Reading a minibinder interface on a DUF2255 protein

The target is a DUF2255 family protein from a Chloroflexota bacterium, possibly one domain of the full protein. Its binding site spans strands, loops and helices, and mixes aromatic side chains with acidic and basic ones. The binder is a helical miniprotein of 64 residues.

Target sequence: MKGMAKKSEDLLWKLAESDEVDIETRRDAKSPLHRTTIWIVPTEDGIYIRSYKGKKGRWYQEAIANPHVTIRVGRRKGAARAEPEHSPLVIRAVNAAYRKKYGERWPEETKEMFKRSILPTTLRLTPA

Starting binder: SFFESLRGRYLSRKERRIIQAELRVLRKALREVKKRGRSAANRAEIARLKQEIKSLVDIYFGDQ

Computed backbone of the complex, before any changes:
Amino acid sequence: MKGMAKKSEDLLWKLAESDEVDIETRRDAKSPLHRTTIWIVPTEDGIYIRSYKGKKGRWYQEAIANPHVTIRVGRRKGAARAEPEHSPLVIRAVNAAYRKKYGERWPEETKEMFKRSILPTTLRLTPA
Amino acid sequence: SFFESLRGRYLSRKERRIIQAELRVLRKALREVKKRGRSAANRAEIARLKQEIKSLVDIYFGDQ
């Protein structure tokens, strides 16, 4: 990949190496910010997140309403845009990434991420 | 309890690691009870452990 967003993309990829990250969301510019700790997975082509609470998750509902989010690990932060991902091939790769990153320490919770109620909450993160 | 006091709060990394450590303990206990067979007492203990695990996971992913 060559392009003008390489440094921003490198930051998100670096943040995605953490076991978990914080996502900051808000419904719109006049709404309060909420910070939620979430799982995050890299694949060969992107960085993905899902709502463990499904579509009822507050951070997910806010990110759908307002795709401009912030990813944080400690003092480090990266602005990102969160957009729905529905491609079956991508979904399979994201599932494999969850198994690789979390399957040993979180065997039951990783399986929860593959449920029909959770898969549609898959969002791709790109640098904002 | 200590863990219930964490519910609904933004958790520090130390607090998250404490939850992870307790989950490892509970998961080990669950595996051991499952090995003992399916007596009524064992089934009750399995259900109790599963509920404790679920409660801690809900606190860990505390998305309000």

All structures and outcomes here are computed, and none of these binders has been made or assayed.

At the start, the binder's Y10 lies against target D22 and R35. From its second helix, R16 reaches target T37, Q20 and L23 rest on target W106, and R27 pairs with target E109. From its third helix, V57, Y60 and F61 meet target W39, Y52, W106 and E109 between them. Each trial makes swaps in the template, meaning the best binder so far, and is compared with it.

The first trial, F61->Y/Q64->P, is predicted to diminish binding sharply. In the template, F61 packs against target W39 and Y52, while Q64 only grazes target R58. The variant has no reliable pose, so its contacts cannot be read. A hydroxyl among aromatic rings could be costly, as could a proline stiffening the tail.

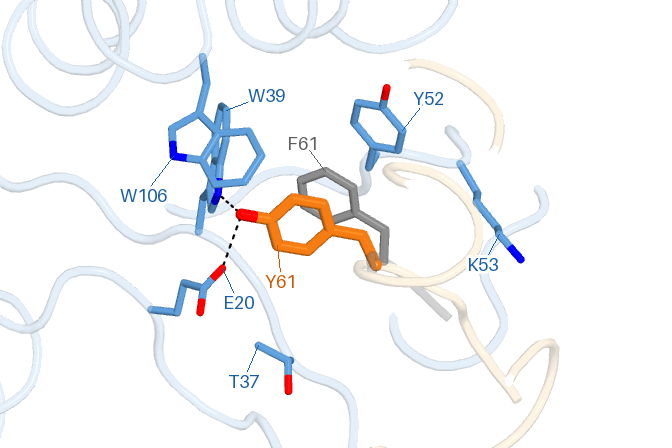
F61->Y beside target W39, Y52 and W106, with the old side chain gray, the new one orange and target residues blue. In every panel, a dashed line is a polar contact in that particular model; the text follows the consensus of the predictions, so the two can differ.

With R16->P alone, predicted binding is weaker. Arginine packs against target T37 and hydrogen-bonds to it, whereas proline only rests on target E20. The binder's Y10 also loses its hold on target D22 and R35. Proline lacks a backbone NH and fits helices poorly, so the damage may extend to how the neighboring loop is presented.

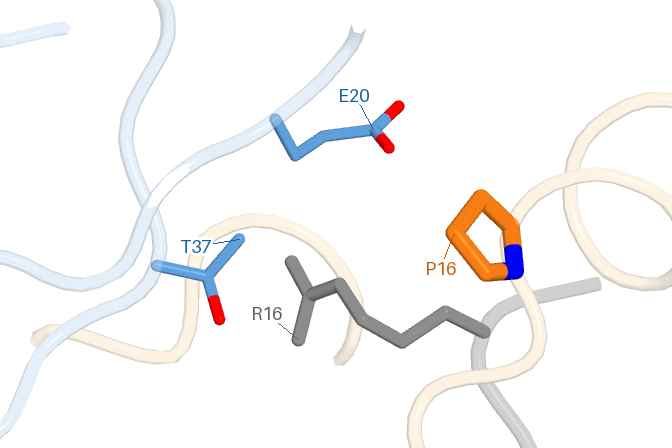
R16->P with target E20 and T37.

Predicted affinity falls with Y10->D/L23->I/Y60->L, and the binder shifts on the target. D10 gives up the tyrosine's contacts with target D22 and R35, plausibly because it is short and shares the charge of D22. L60 loses the hydrogen bond to target E20 and hardly reaches target W106, although I23 still packs there. The loss of either tyrosine could be responsible.

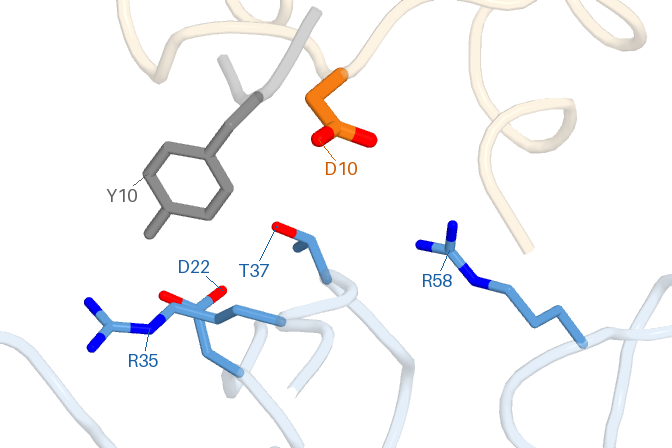
Y10->D with target D22, R35, T37 and R58.

R16->H/R27->L makes predicted binding much weaker, and no dependable pose emerges. The template's R27 forms a salt bridge with target E109 and a hydrogen bond to the backbone of target R105, and a leucine side chain can do neither. Histidine, shorter than R16, may also fall short of target T37.

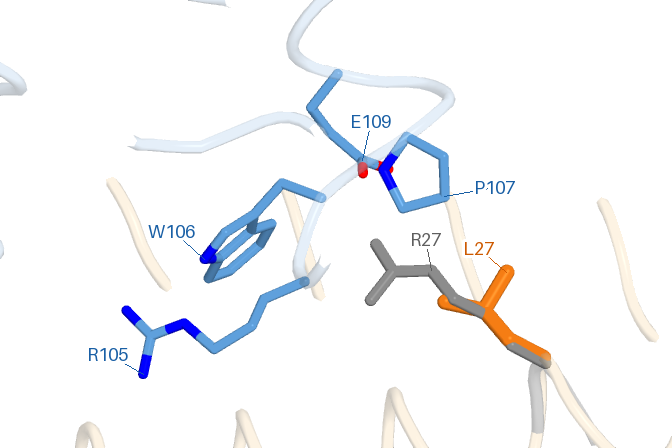
R27->L, laid onto the earlier pose, near target R105, W106 and E109.

L23->I/Y60->H is predicted to boost binding, and the pair enters the template. Both new residues pack on target W106 as their predecessors do, and H60 keeps the hydrogen bond to target E20. Unlike the leucine tried earlier, histidine offers both a flat ring and a polar group. The binder's F61 now also reaches target W106 and E109, which may explain the gain, although R16 loses its hydrogen bond to target T37. Neither swap can be credited separately.

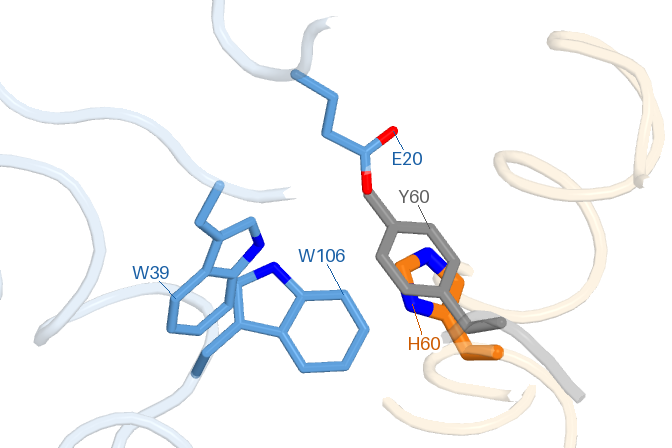
Y60->H with target E20, W39 and W106.

Under R16->H/H60->A, predicted affinity falls steeply and the pose becomes uncertain. In the current template, R16 forms a salt bridge with target E20, and H60 hydrogen-bonds to the same glutamate. These swaps probably strip it of its partners, and alanine leaves no ring to lay against target W106.

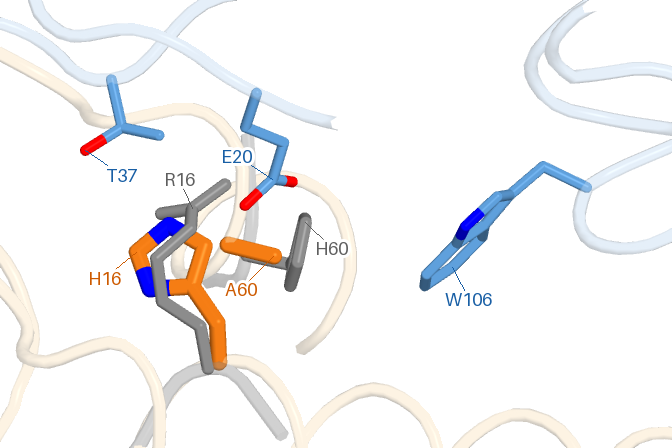
R16->H/H60->A with target E20, T37 and W106.

Predicted binding is far weaker for R16->E/H60->V, again without a trustworthy pose. Glutamate would put a negative charge near target E20, where arginine supplies a positive one. Valine cannot replace the histidine's hydrogen bond and, with its branched shape, is less suited to a helix.

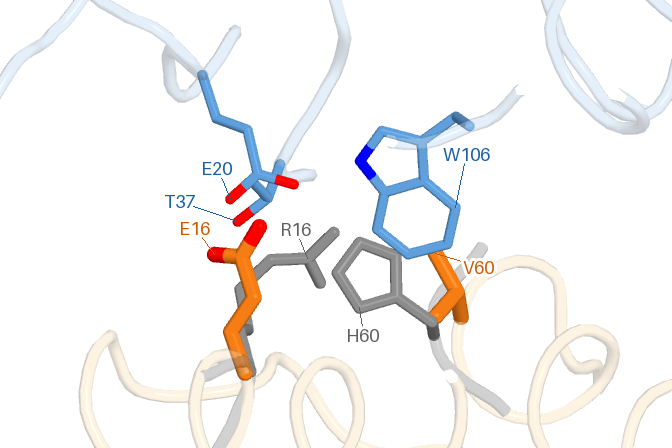
R16->E/H60->V, laid onto the earlier pose, with target E20, T37 and W106.

The trial Y10->I/I23->Y/V57->L is predicted to diminish binding greatly. Isoleucine cannot make the hydrogen bond from Y10 to target D22. The other swaps add bulk where I23 meets target W106 and where V57 meets target Y52 and E109. Crowding is a reasonable guess, but there is no convincing pose to check it against.

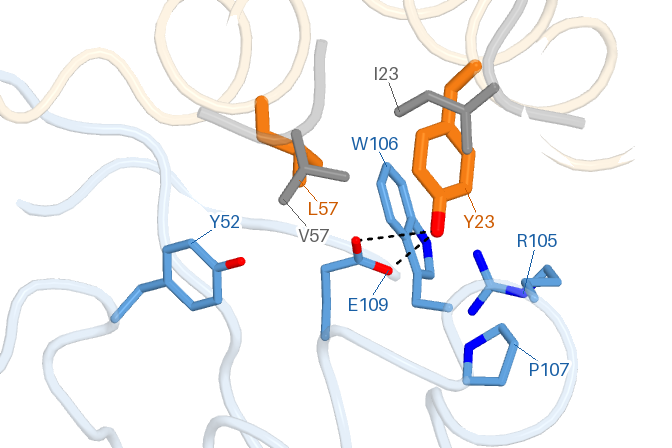
I23->Y/V57->L with target Y52, R105, W106 and E109.

Predicted affinity rises with Q64->M, which is carried forward. The template's glutamine lies against target R58. Methionine instead settles on target T37, I38 and W39, and its backbone hydrogen-bonds to the backbone of target Y52 and K53. Because this swap comes alone, the gain belongs to it. The flexible, nonpolar side chain seems to anchor the tail where its main chain can pair with the target's loop.

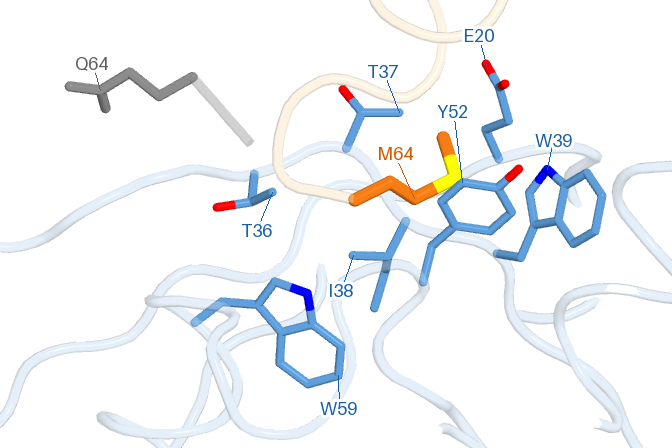
Q64->M, with the old binder laid onto the new pose, near target T37, I38, W39 and Y52.

For Q20->M/H60->Y/F61->W, predicted binding is much weaker. M20 still packs on target W106, and Y60 makes a hydrogen bond to target E20 that H60 no longer makes in this template. However, W61 lacks the phenylalanine's contact with target W106, R16 loses its salt bridge to target E20, and M64 loses its backbone bond to target Y52. The larger ring may displace its neighbors, though that effect is not isolated.

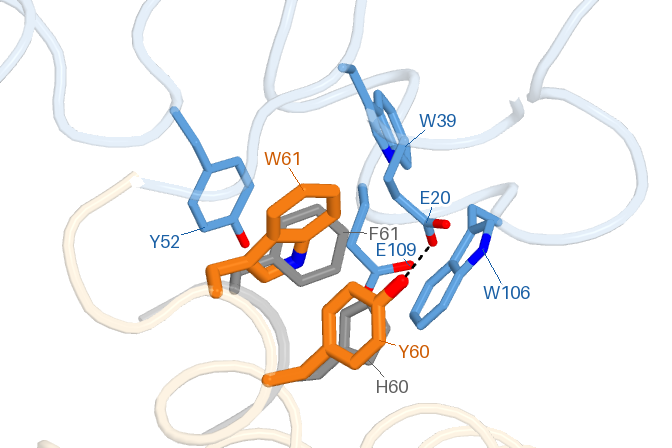
F61->W/H60->Y with target E20, W39, Y52, W106 and E109.

F61->Y/D63->N brings a large fall in predicted affinity. Y61 touches the same target residues as F61, and N63, like D63, only brushes the target. The binder's H60 slips off target W106 and its R24 comes near the like-charged target R105, but new polar contacts to target E20 also appear. These contacts do not readily explain so large a loss.

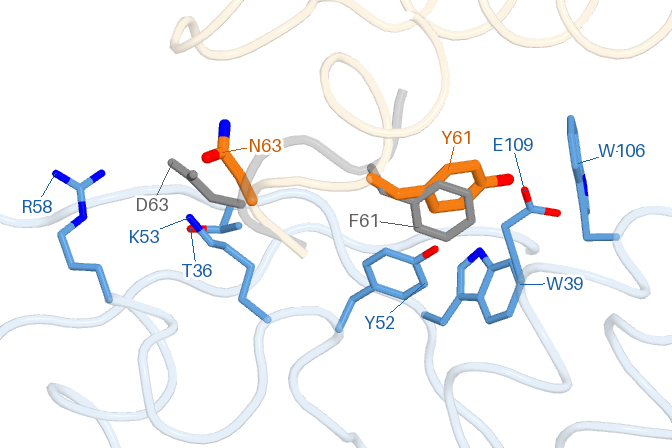
F61->Y/D63->N with target W39, Y52, K53, R58 and W106.

A21->D leaves predicted binding essentially unchanged, and the template keeps its alanine. Neither side chain makes a lasting contact with the target, so the added charge probably just faces solvent.

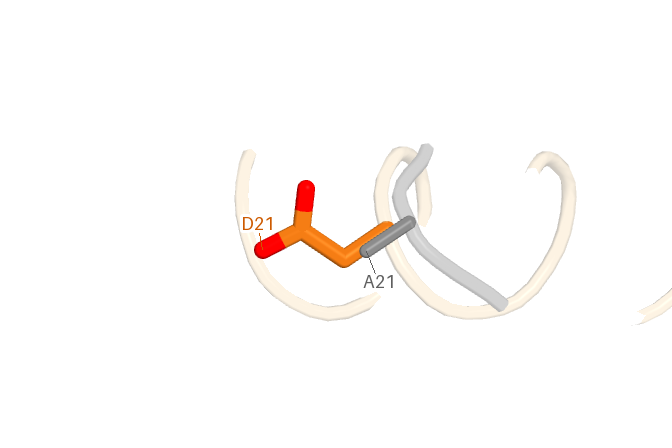
A21->D, with no target residue near enough to draw.

R13->Q/F61->L is predicted to diminish binding. Binder position 13 has no steady contact before or after. L61 retains target W39, Y52 and E109 but misses target W106, and M64 loses its backbone bond to target K53. The smaller side chain at 61 is the likelier cause, since it covers less of this aromatic patch.

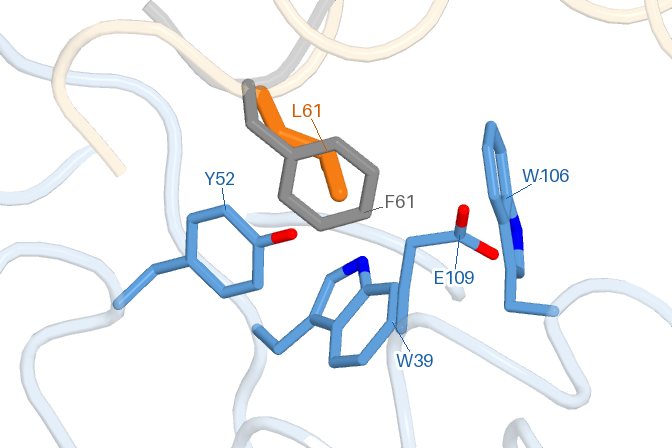
F61->L with target W39, Y52, W106 and E109.

With R16->F/R27->G, predicted affinity falls a long way and no clear pose is found. The swaps remove the charges that bridge to target E20 and E109, respectively. Glycine also forfeits the packing on target E108 and may loosen the helix.

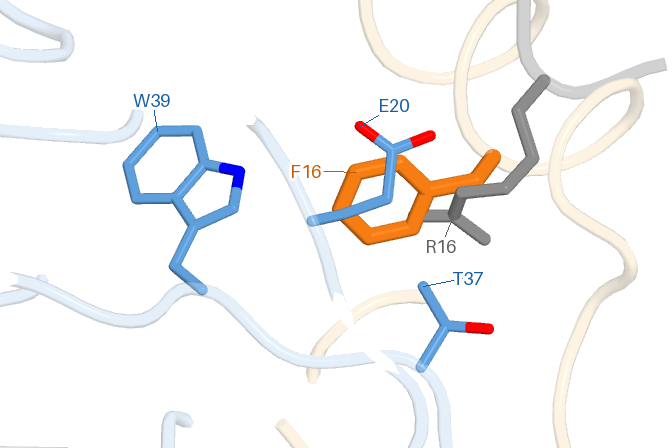
R16->F with target E20, T37 and W39.

Predicted binding holds about level under N42->S/E52->R, so the template stays as it is. Both positions lie on the binder's third helix without steady target contacts, which probably explains why even a charge reversal matters so little.

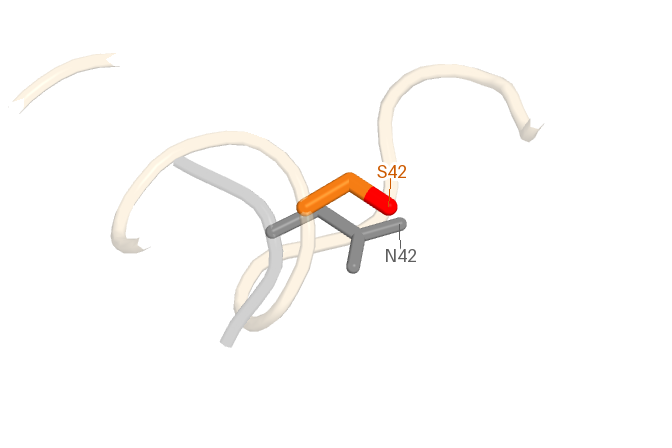
N42->S, with no target residue near enough to draw.

R24->F/R27->K/H60->Y makes predicted binding stronger, and these swaps are kept. R24 has no steady contact, whereas F24 packs on target R105 and W106, replacing a positive charge near a target arginine with a ring. K27 forms salt bridges with both target E108 and E109, where arginine bridges only to E109. Y60 restores the hydrogen bond to target E20, and the binder's Q20 gains one to target R105. M64 trades its backbone bond to target K53 for one to target W59. The credit is shared among the swaps.

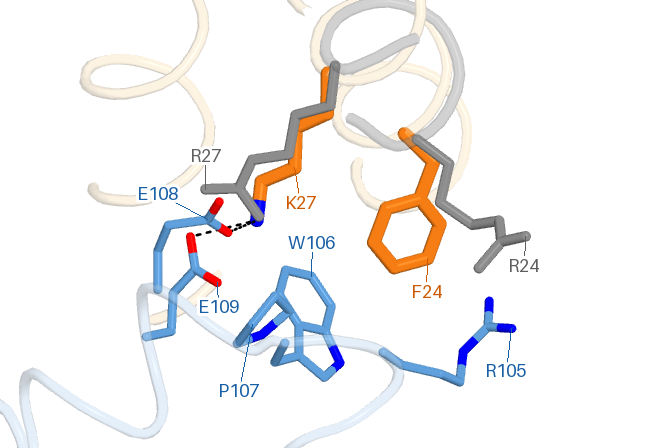
R27->K/R24->F with target R105, W106, E108 and E109.

This last template is the best design overall, with a confidently modelled interface and much stronger predicted binding than the start. Its net swaps are L23->I/R24->F/R27->K/Q64->M, since position 60 has returned to tyrosine.

Final binder: SFFESLRGRYLSRKERRIIQAEIFVLKKALREVKKRGRSAANRAEIARLKQEIKSLVDIYFGDM

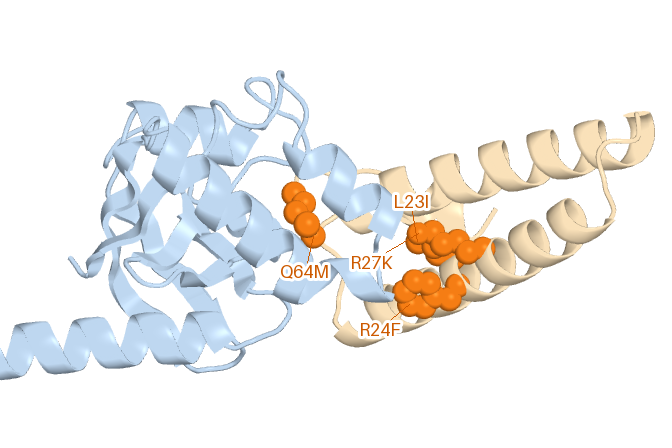
The final complex, with the target pale blue, the binder pale orange and side chains that differ from the start as orange spheres.

On this target, the predictions favor a binder that surrounds target W106, using Q20, I23, F24, Y60 and F61. Phenylalanine is preferred at binder position 61, where it also spans target W39 and Y52, and position 60 suits a ring that can hydrogen-bond, either tyrosine or histidine. Around that core, the predictions favor arginine at 16 for target E20 and T37, a positive side chain at 27 for target E108 and E109, and tyrosine at 10 for target D22 and R35. Methionine at 64, tucked against target T37, I38 and W39, is the clearest individual gain.

The predictions disfavor proline at binder position 16 and, on evidence from combined swaps, loss of the positive charge at 16 or 27, aliphatic residues at 60, and tyrosine, tryptophan or leucine at 61. Binder positions 21, 42 and 52 appear tolerant but add nothing with the swaps tried.